User: The target is the CRISPR-associated endoribonuclease Cas2 from Gammaproteobacteria.

Target sequence: MAQPIIIYAVCFDISDDRIRRNVGKILLGYGDRVQESVFEIAVKTPYQLHQLIGQLRPLLEESDKLRFYRLCANCREQSHVIGEGRIADWPNAIIIC

Starting antibody Fv: VH: QVQLQQSGAELVRPGTSVKISCKASGYNFTKNGIGWVKQRPGHGLEWIGDIWPLTGNANYNEKFKGKATLTADTSSSTAYMQLSSLTSEDSAVYFCATEDGDDEYWGQGTTLTVSS VL: DIQMTQSSSSFSVSLGDRTTITCKASEDIEGYLAWFQQKPGNAPRLLISGASDLTTGVPSRFSGSGSGKDYTLSITSLQTEDVATYYCQQEAQPPLTFGGGTKLEIK

Computed backbone of the complex, before any changes:
Amino acid sequence: MAQPIIIYAVCFDISDDRIRRNVGKILLGYGDRVQESVFEIAVKTPYQLHQLIGQLRPLLEESDKLRFYRLCANCREQSHVIGEGRIADWPNAIIIC
Amino acid sequence: QVQLQQSGAELVRPGTSVKISCKASGYNFTKNGIGWVKQRPGHGLEWIGDIWPLTGNANYNEKFKGKATLTADTSSSTAYMQLSSLTSEDSAVYFCATEDGDDEYWGQGTTLTVSS
Amino acid sequence: DIQMTQSSSSFSVSLGDRTTITCKASEDIEGYLAWFQQKPGNAPRLLISGASDLTTGVPSRFSGSGSGKDYTLSITSLQTEDVATYYCQQEAQPPLTFGGGTKLEIK
Repeated sequence: MAQPIIIYAVCFDISDDRIRRNVGKILLGYGDRVQESVFEIAVKTPYQLHQLIGQLRPLLEESDKLRFYRLCANCREQSHVIGEGRIADWPNAIIIC
Repeated sequence: QVQLQQSGAELVRPGTSVKISCKASGYNFTKNGIGWVKQRPGHGLEWIGDIWPLTGNANYNEKFKGKATLTADTSSSTAYMQLSSLTSEDSAVYFCATEDGDDEYWGQGTTLTVSS
Repeated sequence: DIQMTQSSSSFSVSLGDRTTITCKASEDIEGYLAWFQQKPGNAPRLLISGASDLTTGVPSRFSGSGSGKDYTLSITSLQTEDVATYYCQQEAQPPLTFGGGTKLEIK
């Protein structure tokens, strides 16, 4: 069985517009914006997550908040959307389930 | 087509600095990080660090802090690695690499020879 | 740091034979293991990621397996173009670390 990609919901509360814009640009390299301050992203390895955190951490000020919530496949399947949008579908590179 | 083209071989004296370039093409340069790897005969492959071109932020292997400095110029789609205070231990082939999708792309390598 | 050990530095193998290359991590790396092939004068080429996932364009005679700390790369019908040095790399935590390499030679 291929090693599955690792999915996170990334939620943030950042007041400075320039910092918030730069955080968004970085997260777009890993996934999609699903709400104004929420991204769904995929990383292939824990090292790739360490890279992403290393990119984000220096941008943030003390009062800024940014959280990663890991979304396992089952958790994503049981998640719900109300209104516009969908839970993002992330193709596993090699998994056929 | 994703391509990483590195600068040419360098022959330098101990105690000097050198800057190796890695020019990217065929993808959005700010989309992915650029990693750097050192290869010496008998020592295999060593990860030096990586840089995120959008912000200029770099992650370093502790072994290379103070030795290597990673930068990127988004206007030219070029990543750089500067090696300082060169010694014979720095003689090696250096590679840059990036990931795009499920594929990984490497530069051709830059040979550095530090010789008195 | 996670140490990656490839206990054999070289093998001599006959064409058409099956061979395996082993790689041991000093800690559990949960399958976040890559295999690279490198021929003299060239950059490393990614063969396998996630312990078992073949990269596009890699012949199916290559396969990877393992879990925890112990991983293998198998070549089921050795061809002349498979003469190279093979490295494992862990991608579980920084710093990324490579095994020392295993060189395959033809008898």

Reply: Every outcome here is computed from the interface of a predicted structure, and neither structures nor binding are measured.

User: Numbering each chain sequentially, what does tyrosine in place of light Ala92 do?

Reply: Ala92, in CDR-L3, has no assignable contacts, because the starting design cannot be placed reliably on Cas2. The mutant underperforms in silico and is just as hard to place.

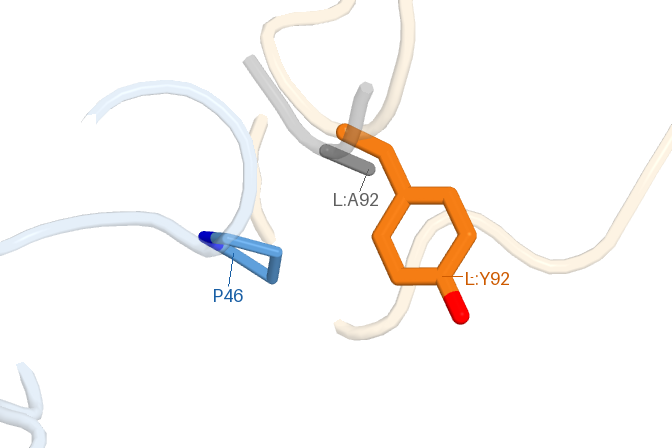
Light Ala92 to tyrosine by target Pro46, with old side chains gray, new ones orange and target residues blue. In every panel, a dashed line is a polar contact in that particular model; the description keeps to bonds found in a majority of the models.

User: What about valine in place of heavy Leu54, with tryptophan for light Gly50, glycine for light Leu54 and tryptophan for light Ala92?

Reply: These loop residues also lack known partners. The combination underperforms, and the added aromatic bulk yields no dependable pose.

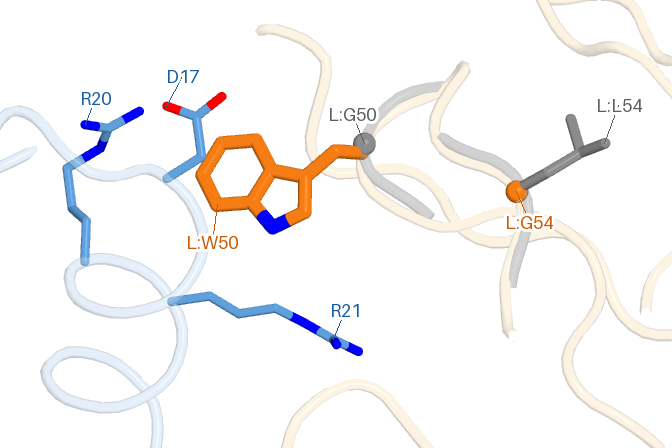
Light Trp50 and Gly54 with target Asp17, Arg20 and Arg21, old binder superimposed.

User: And aspartate in place of heavy Asn57, with histidine for light Ser52, arginine for light Gln93 and glycine for light Leu96?

Reply: This falls below the starting design, with no trustworthy contacts before or after to explain why.

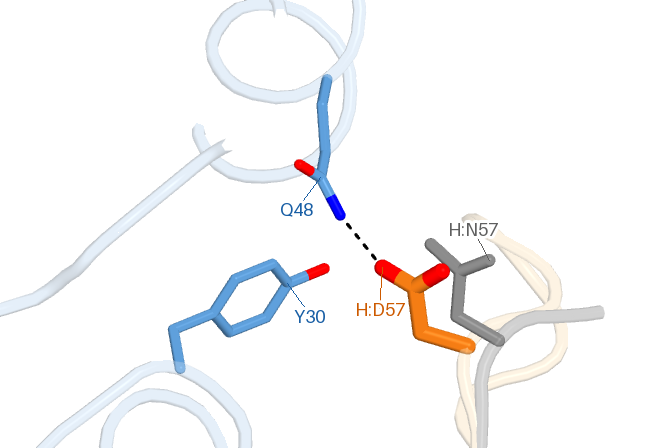
Heavy Asp57 with target Tyr30 and Gln48, old binder superimposed.

User: In the light chain, how about asparagine in place of both Ser52 and Asp53, proline for Glu91 and glycine for Leu96?

Reply: The mutant underperforms. It sheds negative charge in CDR-L2 and CDR-L3, but its placement remains uncertain.

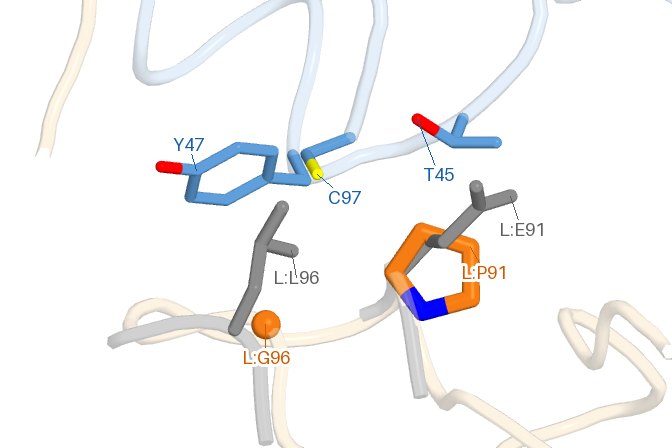
Light Pro91 and Gly96 with target Thr45, Tyr47 and Cys97.

User: Suppose glycine goes in place of heavy Lys31 and Asp50, isoleucine replaces heavy Asn57, and asparagine replaces light Leu96?

Reply: That underperforms too. With the pose unresolved, no single mutation can be blamed.

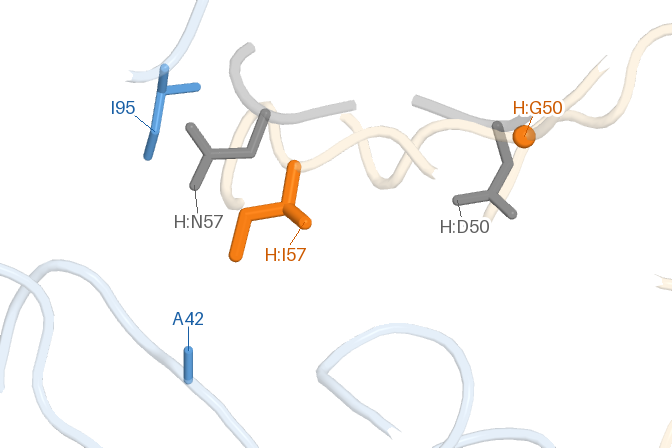
Heavy Ile57 and Gly50 with target Ala42 and Ile95, old binder superimposed.

User: What of tryptophan in place of light Tyr32 and glycine for light Glu91?

Reply: Enlarging the CDR-L1 ring while removing the CDR-L3 acid underperforms in silico, again without a credible interface.

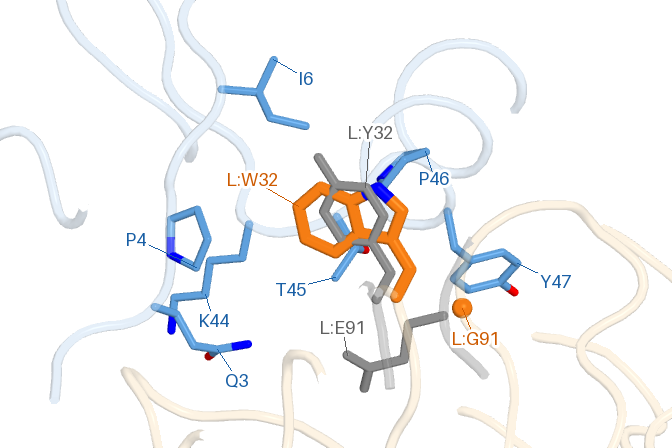
Light Trp32 and Gly91 with target residues including Ile6, Thr45, Pro46 and Tyr47.

User: Methionine in place of heavy Asn57, and histidine for light Glu30?

Reply: The starting design outperforms this pair, and neither version offers reliable contacts to compare.

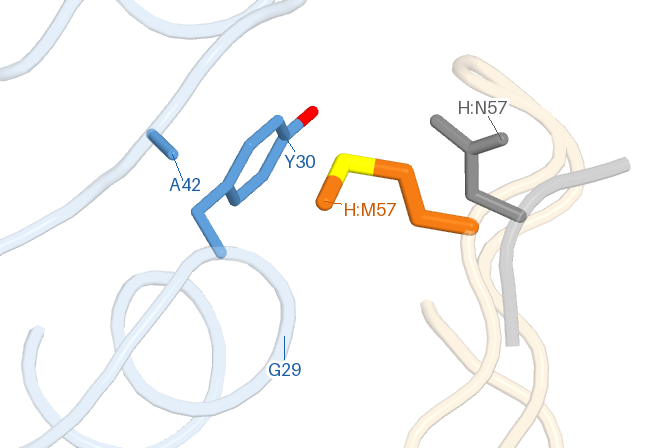
Heavy Met57 with target Gly29, Tyr30 and Ala42, old binder superimposed.

User: Valine in place of heavy Thr55, and leucine for light Asp53?

Reply: Both swap a polar group for a hydrophobic one. The mutant underperforms, and its docking stays ambiguous.

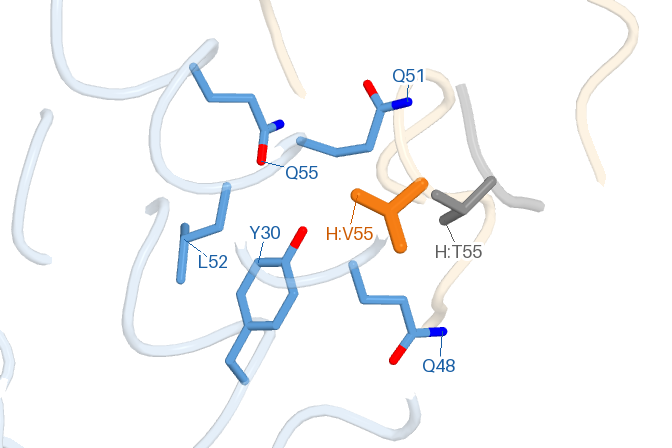
Heavy Val55 with target residues including Tyr30, Gln51 and Gln55, old binder superimposed.

User: How about glutamate in place of heavy Asp102, with tyrosine for light Ser52, serine for light Asp53 and isoleucine for light Leu54?

Reply: These CDR-H3 and CDR-L2 mutations leave performance about level and the pose unsettled. The starting sequence remains the working design.

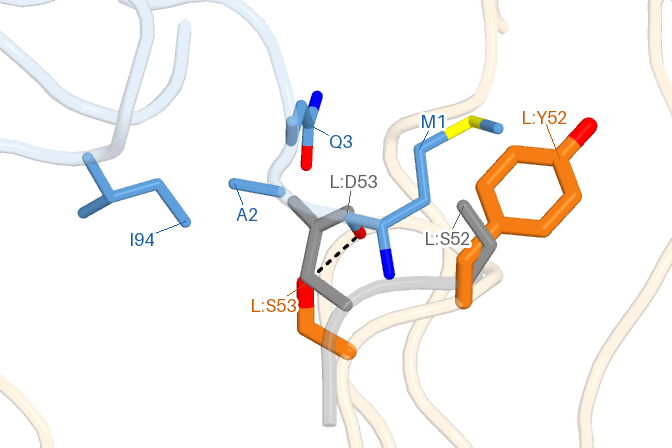
Light Ser53 and Tyr52 with target Met1, Ala2, Gln3 and Ile94.

User: And lysine in place of light Glu91?

Reply: This reverses the charge of a residue with no established partner. The mutant outperforms by a wide margin in silico and becomes the working design. A credible pose appears, with Lys91 brushing target Thr45, Pro46 and Tyr47. The glutamate may have been unfavorable there, but the proline and glycine mutants, which carried other mutations, removed it without benefit. Lysine's length or charge may therefore matter, though such light contacts do not explain so large a gain.

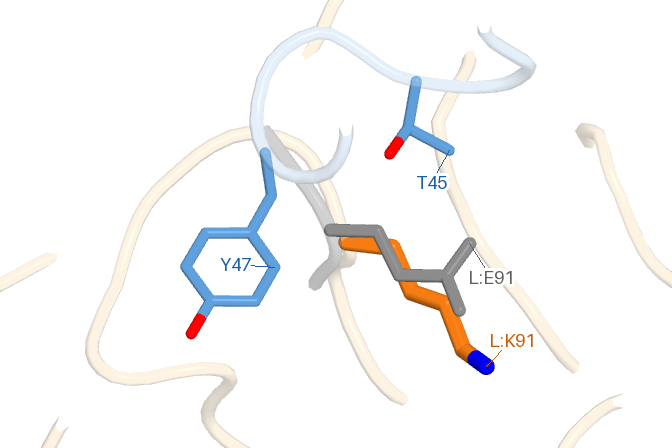
Light Lys91 with target Thr45 and Tyr47.

User: What does glutamate in place of light Asp53 do?

Reply: Asp53 rests against target Ala2. The mutant underperforms the working design. Glutamate keeps the same contact and charge, so the reason is unclear.

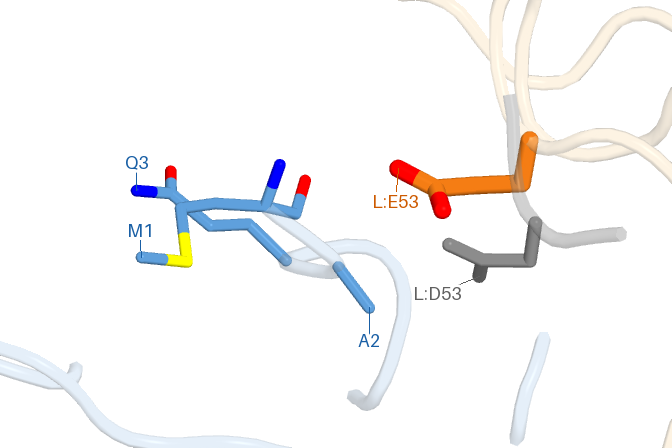
Light Glu53 with target Met1, Ala2 and Gln3.

User: Tyrosine in place of light Glu30, and asparagine for light Gly50?

Reply: Glu30's backbone hydrogen-bonds to target Gln3, while Gly50 grazes target Met1 through Gln3. This pair underperforms badly, and the reliable pose disappears. Larger side chains may crowd the target's N-terminus, though either mutation could be responsible.

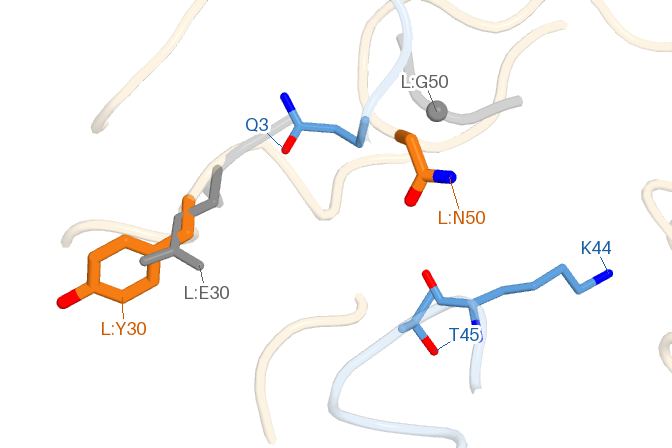
Light Asn50 and Tyr30 with target Gln3, Lys44 and Thr45.

User: In the heavy chain, what about aspartate in place of Gly33 and tyrosine for Asn57?

Reply: Gly33, in CDR-H1, has no lasting contact, and Asn57, in CDR-H2, lies against Gly54 and Gln55 of a target helix. The mutant outperforms, and both mutations carry forward. Asp33 hydrogen-bonds to target Gln51, and Tyr57 extends its position's reach to that residue, plausibly because a broad ring covers more helix.

Heavy Asn59 also gains a hydrogen bond to target Tyr47, and heavy Glu99 a salt bridge with target Lys44. Light Ser52 and Asp53 lose contacts with the target's N-terminus.

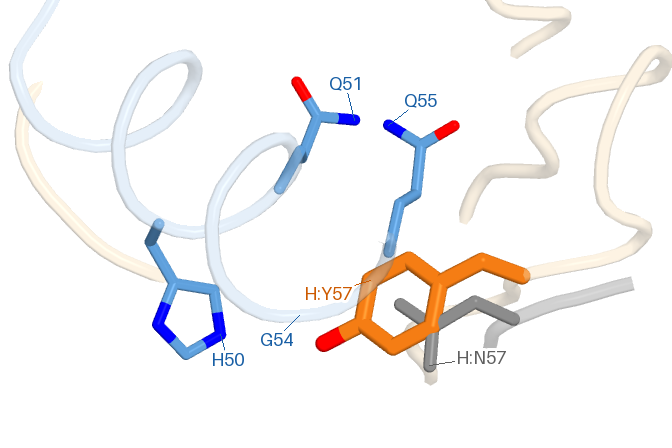
Heavy Tyr57 with target His50, Gln51, Gly54 and Gln55.

User: Now asparagine in place of heavy Asp50, aspartate for heavy Tyr57, phenylalanine for light Tyr32 and methionine for light Lys91?

Reply: Asp50 hydrogen-bonds to target Tyr47 and Gln51, and Tyr57 covers the helix. Tyr32 sits against target Ile6, Thr45 and Pro46, while Lys91's backbone hydrogen-bonds to Thr45. The mutant underperforms heavily and can no longer be placed with confidence. Disturbing both chains' contacts at once is the likely cause, but the individual costs are unknown.

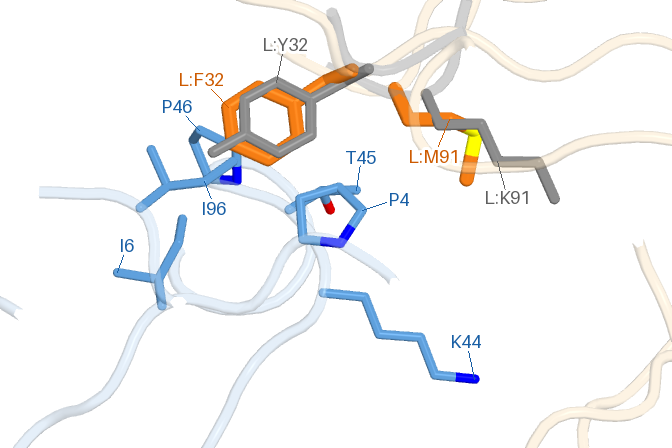
Light Phe32 and Met91 with target residues including Ile6, Thr45 and Pro46.

User: Valine in place of heavy Trp52?

Reply: Trp52 leans on target Tyr30, Gln51 and Gln55. Performance is essentially unchanged, and the working design keeps tryptophan. Valine reaches only Gln55, and heavy Glu99 loses its bonds to target Lys44 and Gln48. Light Asp53 regains contact with target Ala2 and hydrogen-bonds to its backbone, which may compensate.

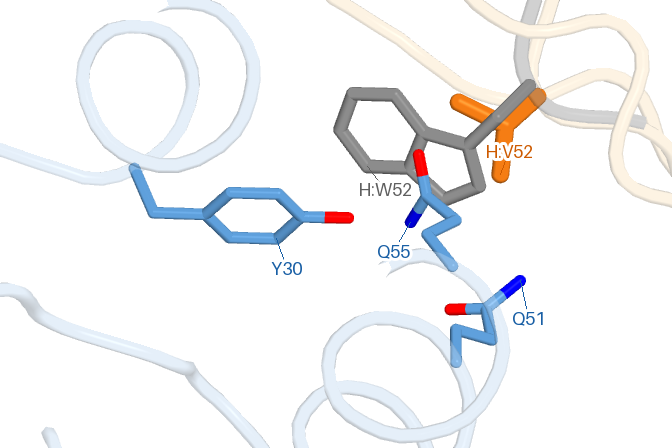
Heavy Val52 with target Tyr30, Gln51 and Gln55.

User: What about threonine in place of heavy Ala58, with serine for light Asp53, tyrosine for light Ala92 and glycine for light Pro94?

Reply: Ala58 has no stable partner, and Asp53 skims the target's N-terminus. Ala92 shares a backbone-to-backbone hydrogen bond with target Tyr47, against which Pro94 rests. This mutant outperforms in silico and becomes the working design.

Tyr92 keeps the backbone bond and adds contact with target Pro46. Thr58 stays clear of the target, Ser53 and Gly94 make only glancing contacts, and heavy Asn59 loses its bond to Tyr47. Aromatic rings pair well with proline, so Tyr92 may contribute, although its effect is not isolated. It underperformed alone in the starting design, so any benefit probably depends on an established pose.

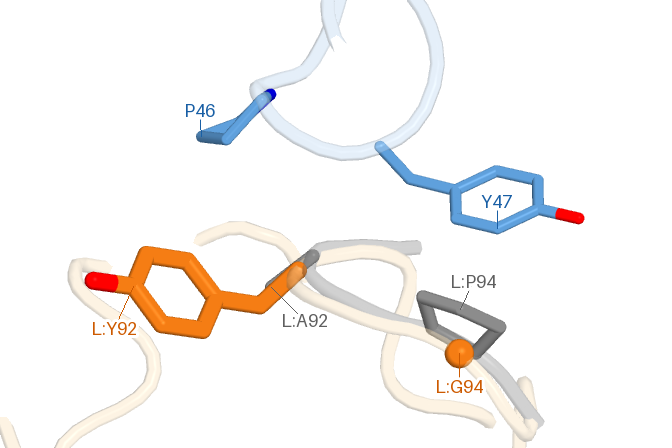
Light Tyr92 and Gly94 with target Pro46 and Tyr47.

User: And glycine in place of heavy Asp33, with lysine for light Gly31?

Reply: Asp33 hydrogen-bonds to target Gln51, and Gly31 just reaches target Gln3. The mutant performs on a par with the working design and is not kept. Neither new residue holds a contact. Heavy Trp52 trades its contact with Gln51 for a hydrogen bond to target Gln55, and heavy Asp102 meets Gln3. Asp33's bond thus seems replaceable, at least in this combination.

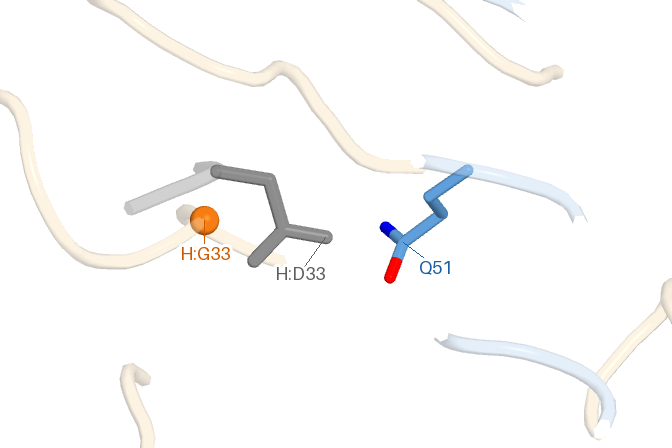
Heavy Gly33 with target Gln51.

User: Which design comes out best, and what does this target want?

Reply: The best carries heavy Asp33, Tyr57 and Thr58 with light Ser53, Lys91, Tyr92 and Gly94. It far outperforms the start in silico, with a moderately confident interface.

Final sequence: VH: QVQLQQSGAELVRPGTSVKISCKASGYNFTKNDIGWVKQRPGHGLEWIGDIWPLTGYTNYNEKFKGKATLTADTSSSTAYMQLSSLTSEDSAVYFCATEDGDDEYWGQGTTLTVSS VL: DIQMTQSSSSFSVSLGDRTTITCKASEDIEGYLAWFQQKPGNAPRLLISGASSLTTGVPSRFSGSGSGKDYTLSITSLQTEDVATYYCQQKYQGPLTFGGGTKLEIK

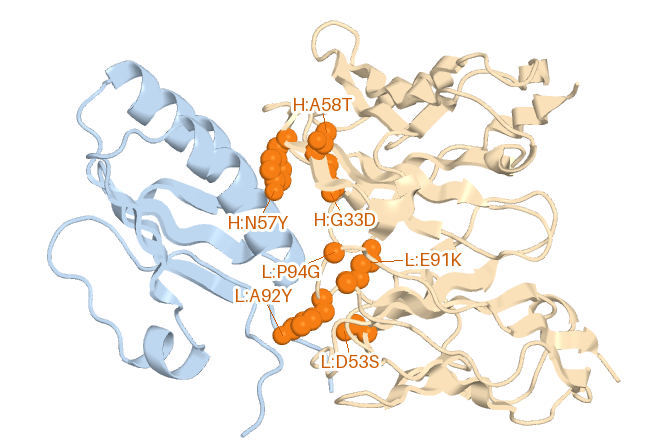
The final complex, with the target pale blue, the binder pale orange and side chains differing from the start as orange spheres.

The predictions favor gripping the target from Lys44 through Gln55. Lysine at light 91 has the clearest support. Around it, they favor aromatics at light 32 and 92 against target Pro46, with heavy Trp47 and light Leu96 against target Tyr47. In the heavy chain, the modelled interface uses acidic Asp50 for target Tyr47 and Gln51, Glu99 for target Lys44 and Gln48, and the Tyr57 ring along the helix. Most of these were never varied alone, and heavy 33 and 52 appear more tolerant.

The predictions disfavor glutamate at light 91 or 53, enlarging light 30 and 50 together, and replacing several central contact residues at once.